The target is a PqqD family protein from unclassified Elusimicrobiota.

Target sequence: MKIKRNNKLPWRVIDDTVYIVNPASSYLYSLNPLGRRIWDLISKPVTLEFIIDKLYSEYDVDKETLKDDIEEFFRIMGTHHLIAN

Starting nanobody, numbered sequentially along the chain: QVQLQESGGGLVQAGGSLRLSCAASGRTFILYDMGWFRQAPGKEREFVAAVNGNGGNTYYADSVKGRFTISRDNAKNTVFLQMNSLKPEDTAVYYCAGNLLGVFSRSAGGDWYWGKGTQVTVSS

Predicted starting complex, target first:
């Protein structure tokens, strides 16, 4: 199962922050630098495990805690229609 | 789920200062944008301040600009609100909040995780 950006949404990077507009939600979404790293990783379809392993290799964090946070992060992104399967 | 615990609230005279702290646990702190909201009796919870995960960007409600400062210590998983020049209208329960997606919404209606709150009372 692979995750990718919802390519229908306009987005822009300003000062290491990704800003995404979803016209259906009336929200402006911002992804902090770690969230931007995730946004870069899902420019092509990738698995959740690939994302977790990549971030674990790049950040000094507990892997099980990271896994839980990344799973929740993508659940929230899905709720806001920011990703596609 | 992220667990948030506020401290530092209390009673202070107008013109005084307080520093609120919020300890975060159970999650990858740098993934979260952090903020402070407040709620006075009979009012909706309102945005006060926010800081992004790396501490580089801060945001303030107009009513507190120049008086309040948000900061974070990622080594200690802690976010702070330094409140100076306090006014009676700053009286409220202050809530620490975390946002995993980093939604650029300043309303309490977003996807925020909430602490229990700490009371701040400013007497005239």
């Amino acid at each position: 199962m692979k995750i990718k950006r919802n390519n229908k949404l306009p987005w822009r990077v300003i000062d290491d922050t990704v800003y995404i507009v979803n016209p259906a939600s009336s929200y402006l979404y911002s992804l902090n630098p770690l969230g931007r790293r995730i946004w870069d990783l899902i420019s092509k379809p990738v698995t959740l495990e690939f994302i977790i392993d990549k971030l674990y290799s790049e950040y000094d964090v507990d892997k099980e805690t990271l896994k839980d946070d990344i799973e929740e992060f993508f659940r929230i992104m899905g709720t806001h229609h920011l990703i596609a399967n | 789920q992220v667990q948030l615990q506020e401290s530092g609230g209390g009673l202070v005279q107008a013109g005084g200062s307080l520093r609120l702290s919020c300890a975060a646990s159970g999650r990858t702190f740098i993934l979260y944008d952090m903020g402070w909201f407040r709620q006075a009796p009979g009012k909706e919870r309102e945005f006060v301040a926010a800081v992004n995960g790396n501490g580089g960007n801060t945001y303030y409600a107009d009513s507190v600009k120049g008086r309040f400062t948000i900061s974070r210590d990622n080594a200690k998983n802690t976010v702070f609100l330094q409140m100076n020049s306090l006014k009676p209208e700053d009286t409220a329960v202050y809530y620490c909040a975390g946002n995993l997606l980093g939604v650029f919404s300043r309303s309490a209606g977003g996807d925020w995780y909430w602490g229990k709150g700490t009371q701040v009372t400013v007497s005239s």

Every structure and binding change here is a computational prediction, not an observation.

What happens with the binder swap Leu31Lys in CDR1? The leucine rests against the target's Leu34 and Asp69, and its backbone hydrogen-bonds to the target's Asn32.

Result: The swap is predicted to be severely damaging and is dropped. No reliable binding pose emerges, perhaps because a charged side chain suits this partly hydrophobic spot poorly.

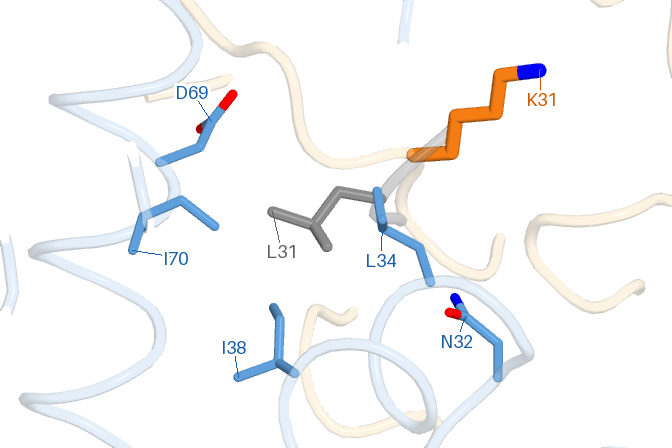
Leu31Lys on the earlier pose near target Asn32, Leu34 and Asp69, with the old side chain gray, the new one orange and target residues blue. In every panel, a dashed line is a polar contact in that particular model; some don't hold up in repeat predictions, and the text doesn't count them.

What does Arg27Leu do? This CDR1 arginine lies against the target's Asp69 and forms a salt bridge with it.

Result: Predicted to be strongly advantageous, this design becomes the baseline. Leu27 only grazes target Thr65 and Asp69, and hydrogen bonds from binder Asp111 to target His80 and binder Tyr113 to target Glu72 disappear. The contacts do not explain the gain.

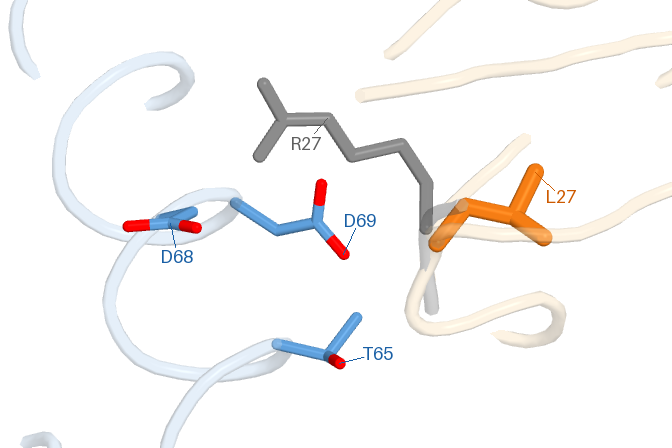
Arg27Leu near target Thr65, Asp68 and Asp69.

How do Thr28Gln, Tyr32Asn and Tyr59Trp fare together? Thr28 sits against target Val61 and Asp69, hydrogen-bonding to the latter through side chain and backbone. Tyr32 also contacts and bonds to Asp69, while the binder's Tyr59 brushes target Tyr19.

Result: The trio is predicted to be very damaging, and the baseline stays. The model finds no convincing pose. Disturbing two partners of Asp69 is a plausible cause, though no swap is isolated.

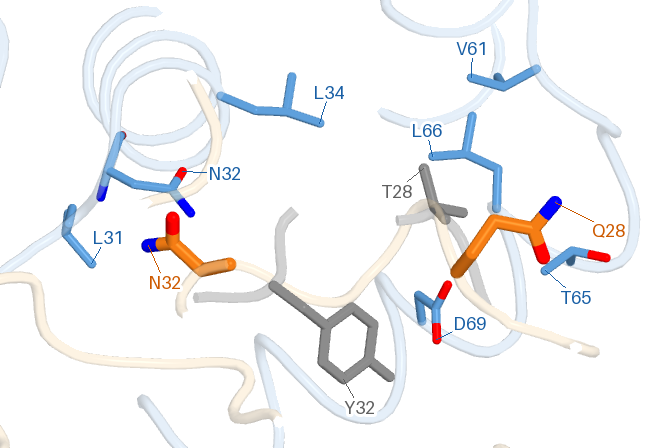
Thr28Gln and Tyr32Asn on the earlier pose, near target Asn32, Val61 and Asp69.

What about Leu27Arg, Leu101Gly and Ser105Asp? Leu27 skims target Thr65 and Asp69. In CDR3, Leu101 nestles against target Tyr29, Ile76, His80 and Leu82, and Ser105 leans on target Tyr27.

Result: The prediction is heavily damaging, so none is kept. The pose shifts: Arg27 regains its salt bridge, Gly101 makes backbone hydrogen bonds to target Asn32, Asp105 grazes target Leu28 and Tyr29, and binder Val103 meets target Leu31. Losing the leucine's hydrophobic bulk at 101 probably hurts, as may undoing the earlier gain at 27.

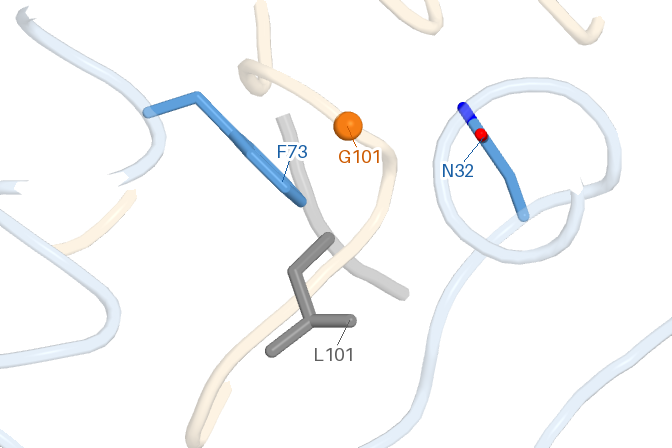
Leu101Gly with the old binder laid onto the new pose, near target Asn32 and Phe73.

What comes of Gly26Ala? The glycine makes only glancing contact with target Thr65.

Result: This swap is predicted to be damaging and is set aside. Alanine touches Thr65 just as lightly, and the bonds from binder Asp111 and Tyr113 return, so the contacts offer no explanation. The loop may prefer glycine's backbone freedom.

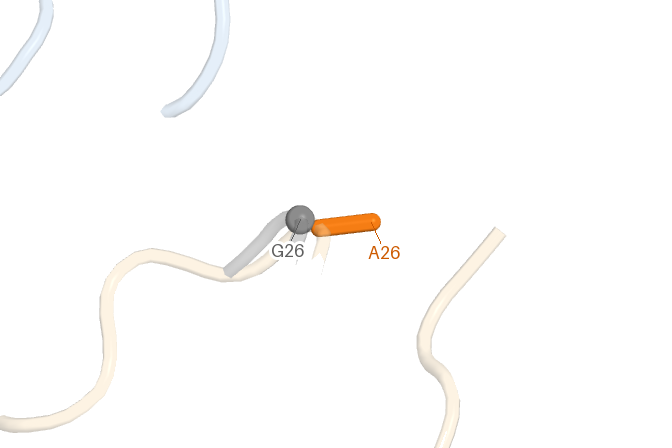
Gly26Ala, with no target residue close enough to be drawn.

How does Thr28Lys fare? The threonine rests on target Val61 and holds target Asp69 with side-chain and backbone hydrogen bonds.

Result: Lysine is predicted to be highly damaging and is rejected. No dependable pose is found. The site probably needs threonine's compact shape and nearby hydroxyl, which a long chain cannot supply even with a complementary charge.

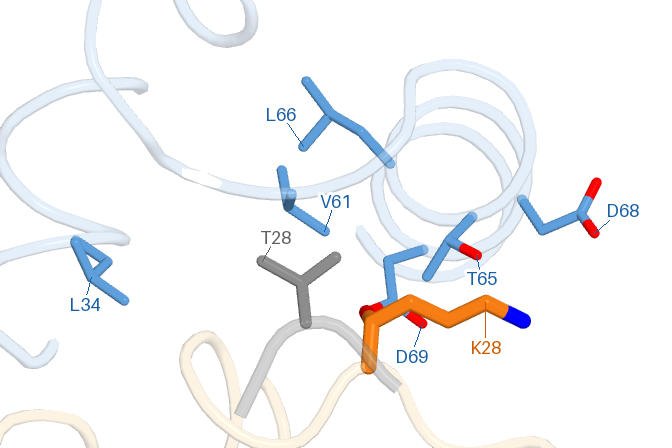
Thr28Lys near target Val61, Thr65 and Asp69.

What follows from Tyr32Asn with Asn57Gly? Tyr32 lies against and hydrogen-bonds to target Asp69, while Asn57 in CDR2 brushes target Asp15 and Thr17.

Result: The pair is predicted to be very damaging, leaving the baseline unchanged. Neither new residue keeps a steady target contact, although binder Asp111 bonds to target His80 again. Asparagine is probably too short to replace tyrosine, but the glycine may contribute.

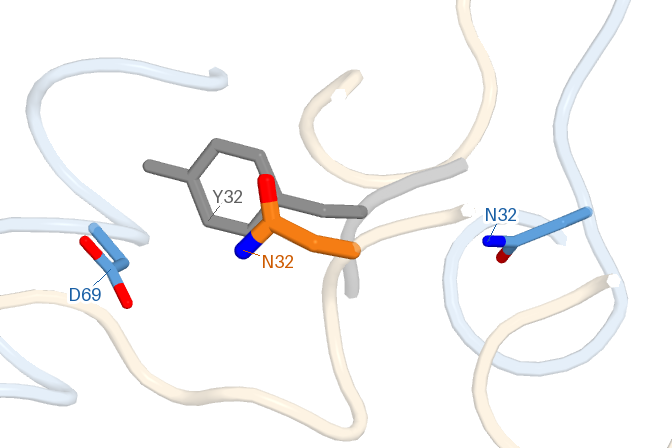
Tyr32Asn near target Asn32 and Asp69.

What do Gly102Gln and Phe104Ile do? Both CDR3 positions pair backbone to backbone with a target strand, Gly102 with Ser30 and Phe104 with Leu28, against which the ring also rests.

Result: Together they are predicted to be advantageous, and both enter the baseline. The backbone bonds survive, and Ile104 contacts target Tyr19 and Ser30 as well as Leu28. Branched isoleucine favors strand geometry and may fit better, though the credit cannot be divided.

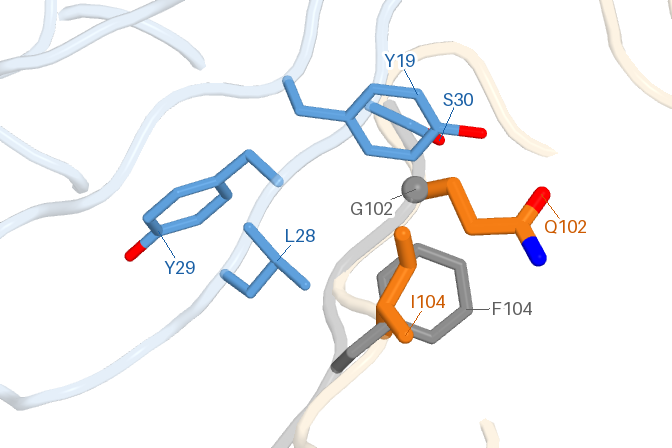
Phe104Ile and Gly102Gln beside target Tyr19, Leu28, Tyr29 and Ser30.

What happens with Leu27Arg, Thr28Pro and Leu101Gly? Leu27 grazes target Thr65 and Asp69, Thr28 contacts target Val61 and bonds to Asp69, and Leu101 sits against target Tyr29, Ile76, His80 and Leu82.

Result: Predicted to be severely damaging, the set is discarded. It yields no trustworthy pose. Proline lacks both a hydroxyl and a backbone NH, and glycine removes hydrophobic packing, so several causes may combine.

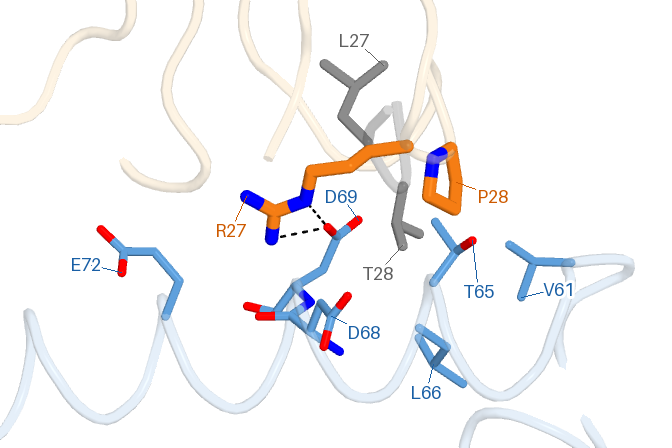
Thr28Pro and Leu27Arg near target Val61, Thr65 and Asp69.

How about Tyr32Met with Asp33Thr? Tyr32 contacts and hydrogen-bonds to target Asp69, and Asp33 bonds to target Asn32.

Result: This pair is predicted to be strongly damaging and is not kept. The model cannot place the binder reliably. Methionine cannot reproduce tyrosine's hydroxyl bond, a likely cost, and threonine may be a poor partner for Asn32.

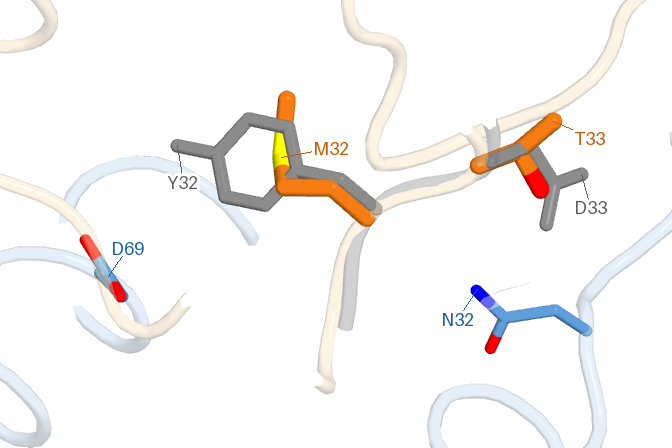
Tyr32Met and Asp33Thr near target Asn32 and Asp69.

What is the effect of Asn54Gly, Leu100His and Tyr113His? Asn54 rests on target Pro33, Leu100 covers Glu72, Phe73 and Ile76 on a target helix, and Tyr113 skims Glu72.

Result: The combination is predicted to be very damaging, so the baseline holds. Gly54 has no stable contact, and His100 loses Ile76. His113 gains a hydrogen bond to Glu72 and binder Asp33 settles against target Asn32, but these apparently cannot offset the lost packing.

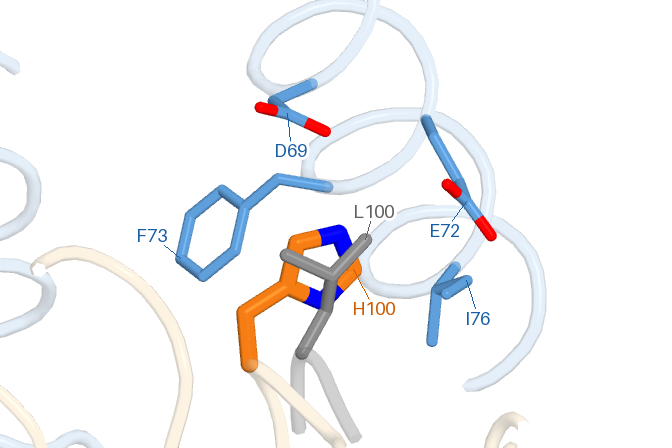
Leu100His beside target Glu72, Phe73 and Ile76.

What does Tyr32Arg do alone? The tyrosine both lies against target Asp69 and hydrogen-bonds to it.

Result: Arginine is predicted to be highly damaging and is dropped. It forms a salt bridge with Asp69 but loses the packing. Together with the asparagine and methionine variants, this suggests that the site wants a ring bearing a hydroxyl.

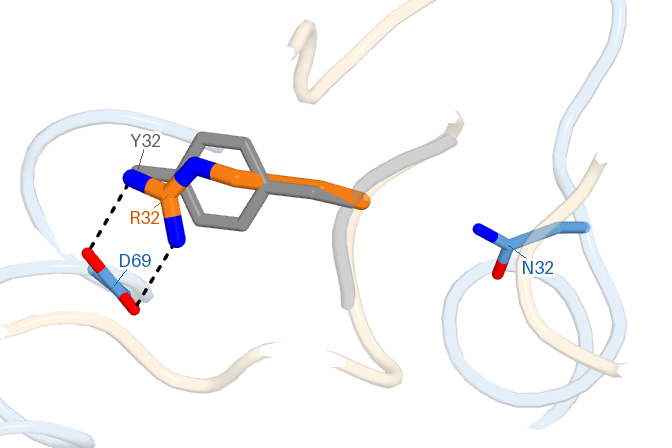
Tyr32Arg near target Asn32 and Asp69.

What about Ser105Arg? In this baseline, the serine contacts target Tyr27 and hydrogen-bonds to the backbone of target Leu28.

Result: The swap is predicted to be damaging, and serine stays. Arg105 still meets Tyr27, but the hydrogen bond goes, as does the contact of binder Ile104 with target Ser30. A small hydroxyl side chain probably suits this strand edge better.

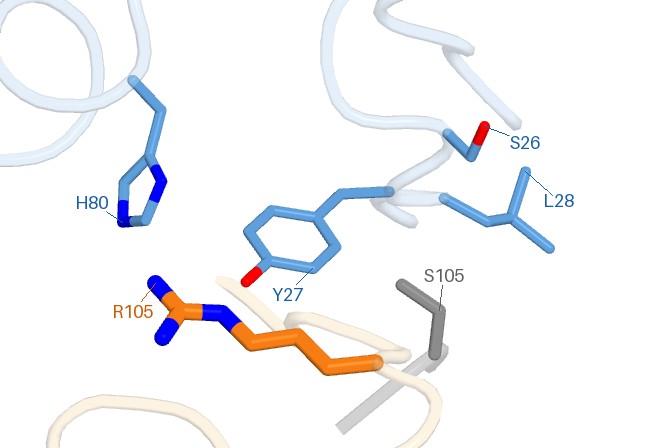
Ser105Arg near target Tyr27 and Leu28.

How do Asp33Asn, Asn57His and Leu101Ile fare? Asp33 bonds to target Asn32, Asn57 brushes target Thr17, and Leu101 contacts target Tyr29, Ile76, His80 and Leu82.

Result: All three join the baseline, as the set is predicted to be advantageous. Asn33 keeps its bond, and His57 rests on target Asp15 and hydrogen-bonds to target Asp16. Ile101 trades His80 and Leu82 for target Leu31, Phe73 and Met77, while binder Ile104 loses target Ser30. Better hydrophobic fit and the new loop contacts could both help.

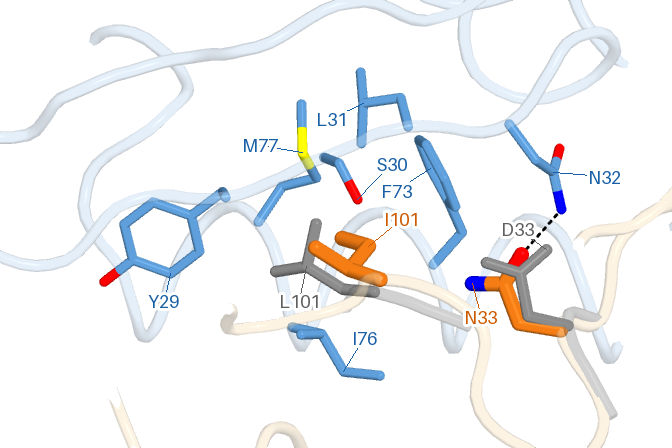
Leu101Ile and Asp33Asn among target Tyr29, Leu31, Asn32, Phe73, Ile76 and Met77.

What comes of Leu27Gln, Gly53Met and His57Tyr? Leu27 grazes target Thr65 and Asp69, Gly53 skims target Asn32, and His57 contacts target Asp15 and bonds to Asp16.

Result: These swaps are predicted to be heavily damaging and are rejected. Gln27 keeps the same faint contacts, Met53 presses on target Pro33, and Tyr57 only brushes Asp15. The lost Asp16 bond or crowding at 53 may be responsible.

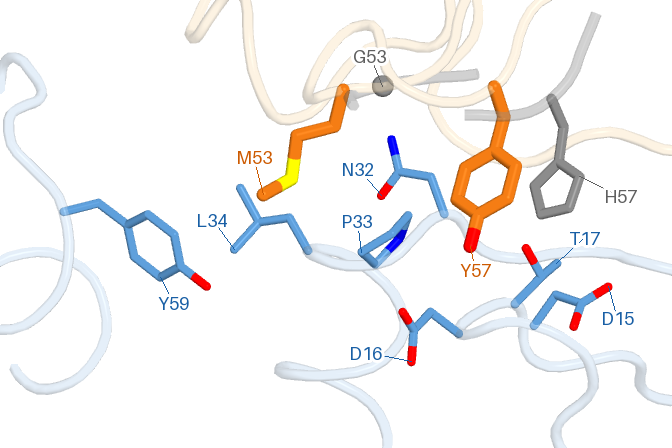
Gly53Met and His57Tyr near target Asp15, Asp16, Asn32 and Pro33.

What happens with Gly53Tyr and Gln102Asn? Gly53 lightly touches target Asn32, and Gln102 pairs its backbone with target Ser30.

Result: The prediction is strongly damaging, and the baseline stands. Asn102 keeps the backbone bond, and Tyr53 lies against target Asn32 and Pro33. However, binder Asn33 and His57 lose their hydrogen bonds, and Thr28 stops packing against target Asp69. The bulky ring may wedge the surfaces apart, though it is not tested alone.

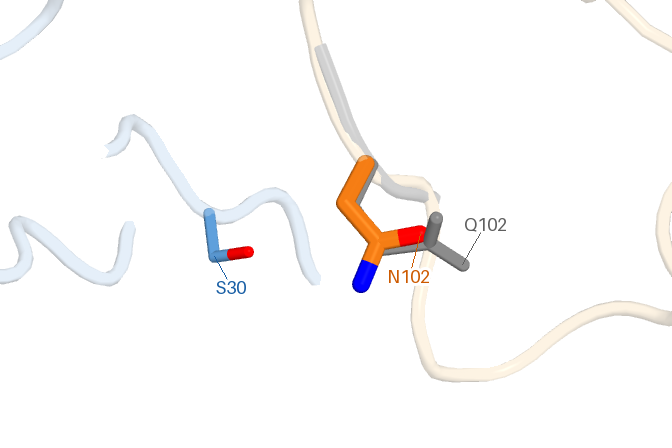
Gln102Asn beside target Ser30.

The best design carries Arg27Leu, Asp33Asn, Asn57His, Leu101Ile, Gly102Gln and Phe104Ile. It is predicted to bind far better than the start, with a confidently modelled interface.

Final sequence: QVQLQESGGGLVQAGGSLRLSCAASGLTFILYNMGWFRQAPGKEREFVAAVNGNGGHTYYADSVKGRFTISRDNAKNTVFLQMNSLKPEDTAVYYCAGNLIQVISRSAGGDWYWGKGTQVTVSS

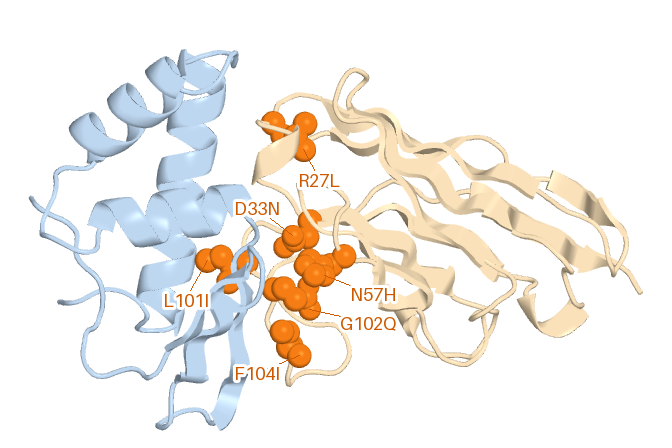
The final complex, with the target pale blue, the binder pale orange and side chains that differ from the start as orange spheres.

What does this target want from a binder? In CDR1, the predictions favor Thr28 and Tyr32 hydrogen-bonding to target Asp69, hydrophobic Ile30 and Leu31 against target Leu34, and Asn33 bonding to target Asn32. In CDR2, they favor small Gly53, with Asn54 and His57 reaching target Asp16. In CDR3, they favor aliphatic Leu100 and Ile101 over target Phe73 and Ile76, backbone pairing from Gln102 and Ile104 to target Ser30 and Leu28, and a small serine at 105. Several of these preferences rest on grouped swaps or modelled contacts alone.

The predictions disfavor replacing Gly26, adding bulk at 53 and removing the side chain at 101. Above all, they warn against chasing Asp69 with positive charge: arginine at 27 or 32 and lysine at 28 or 31 each fare much worse than the uncharged residue the final design carries there.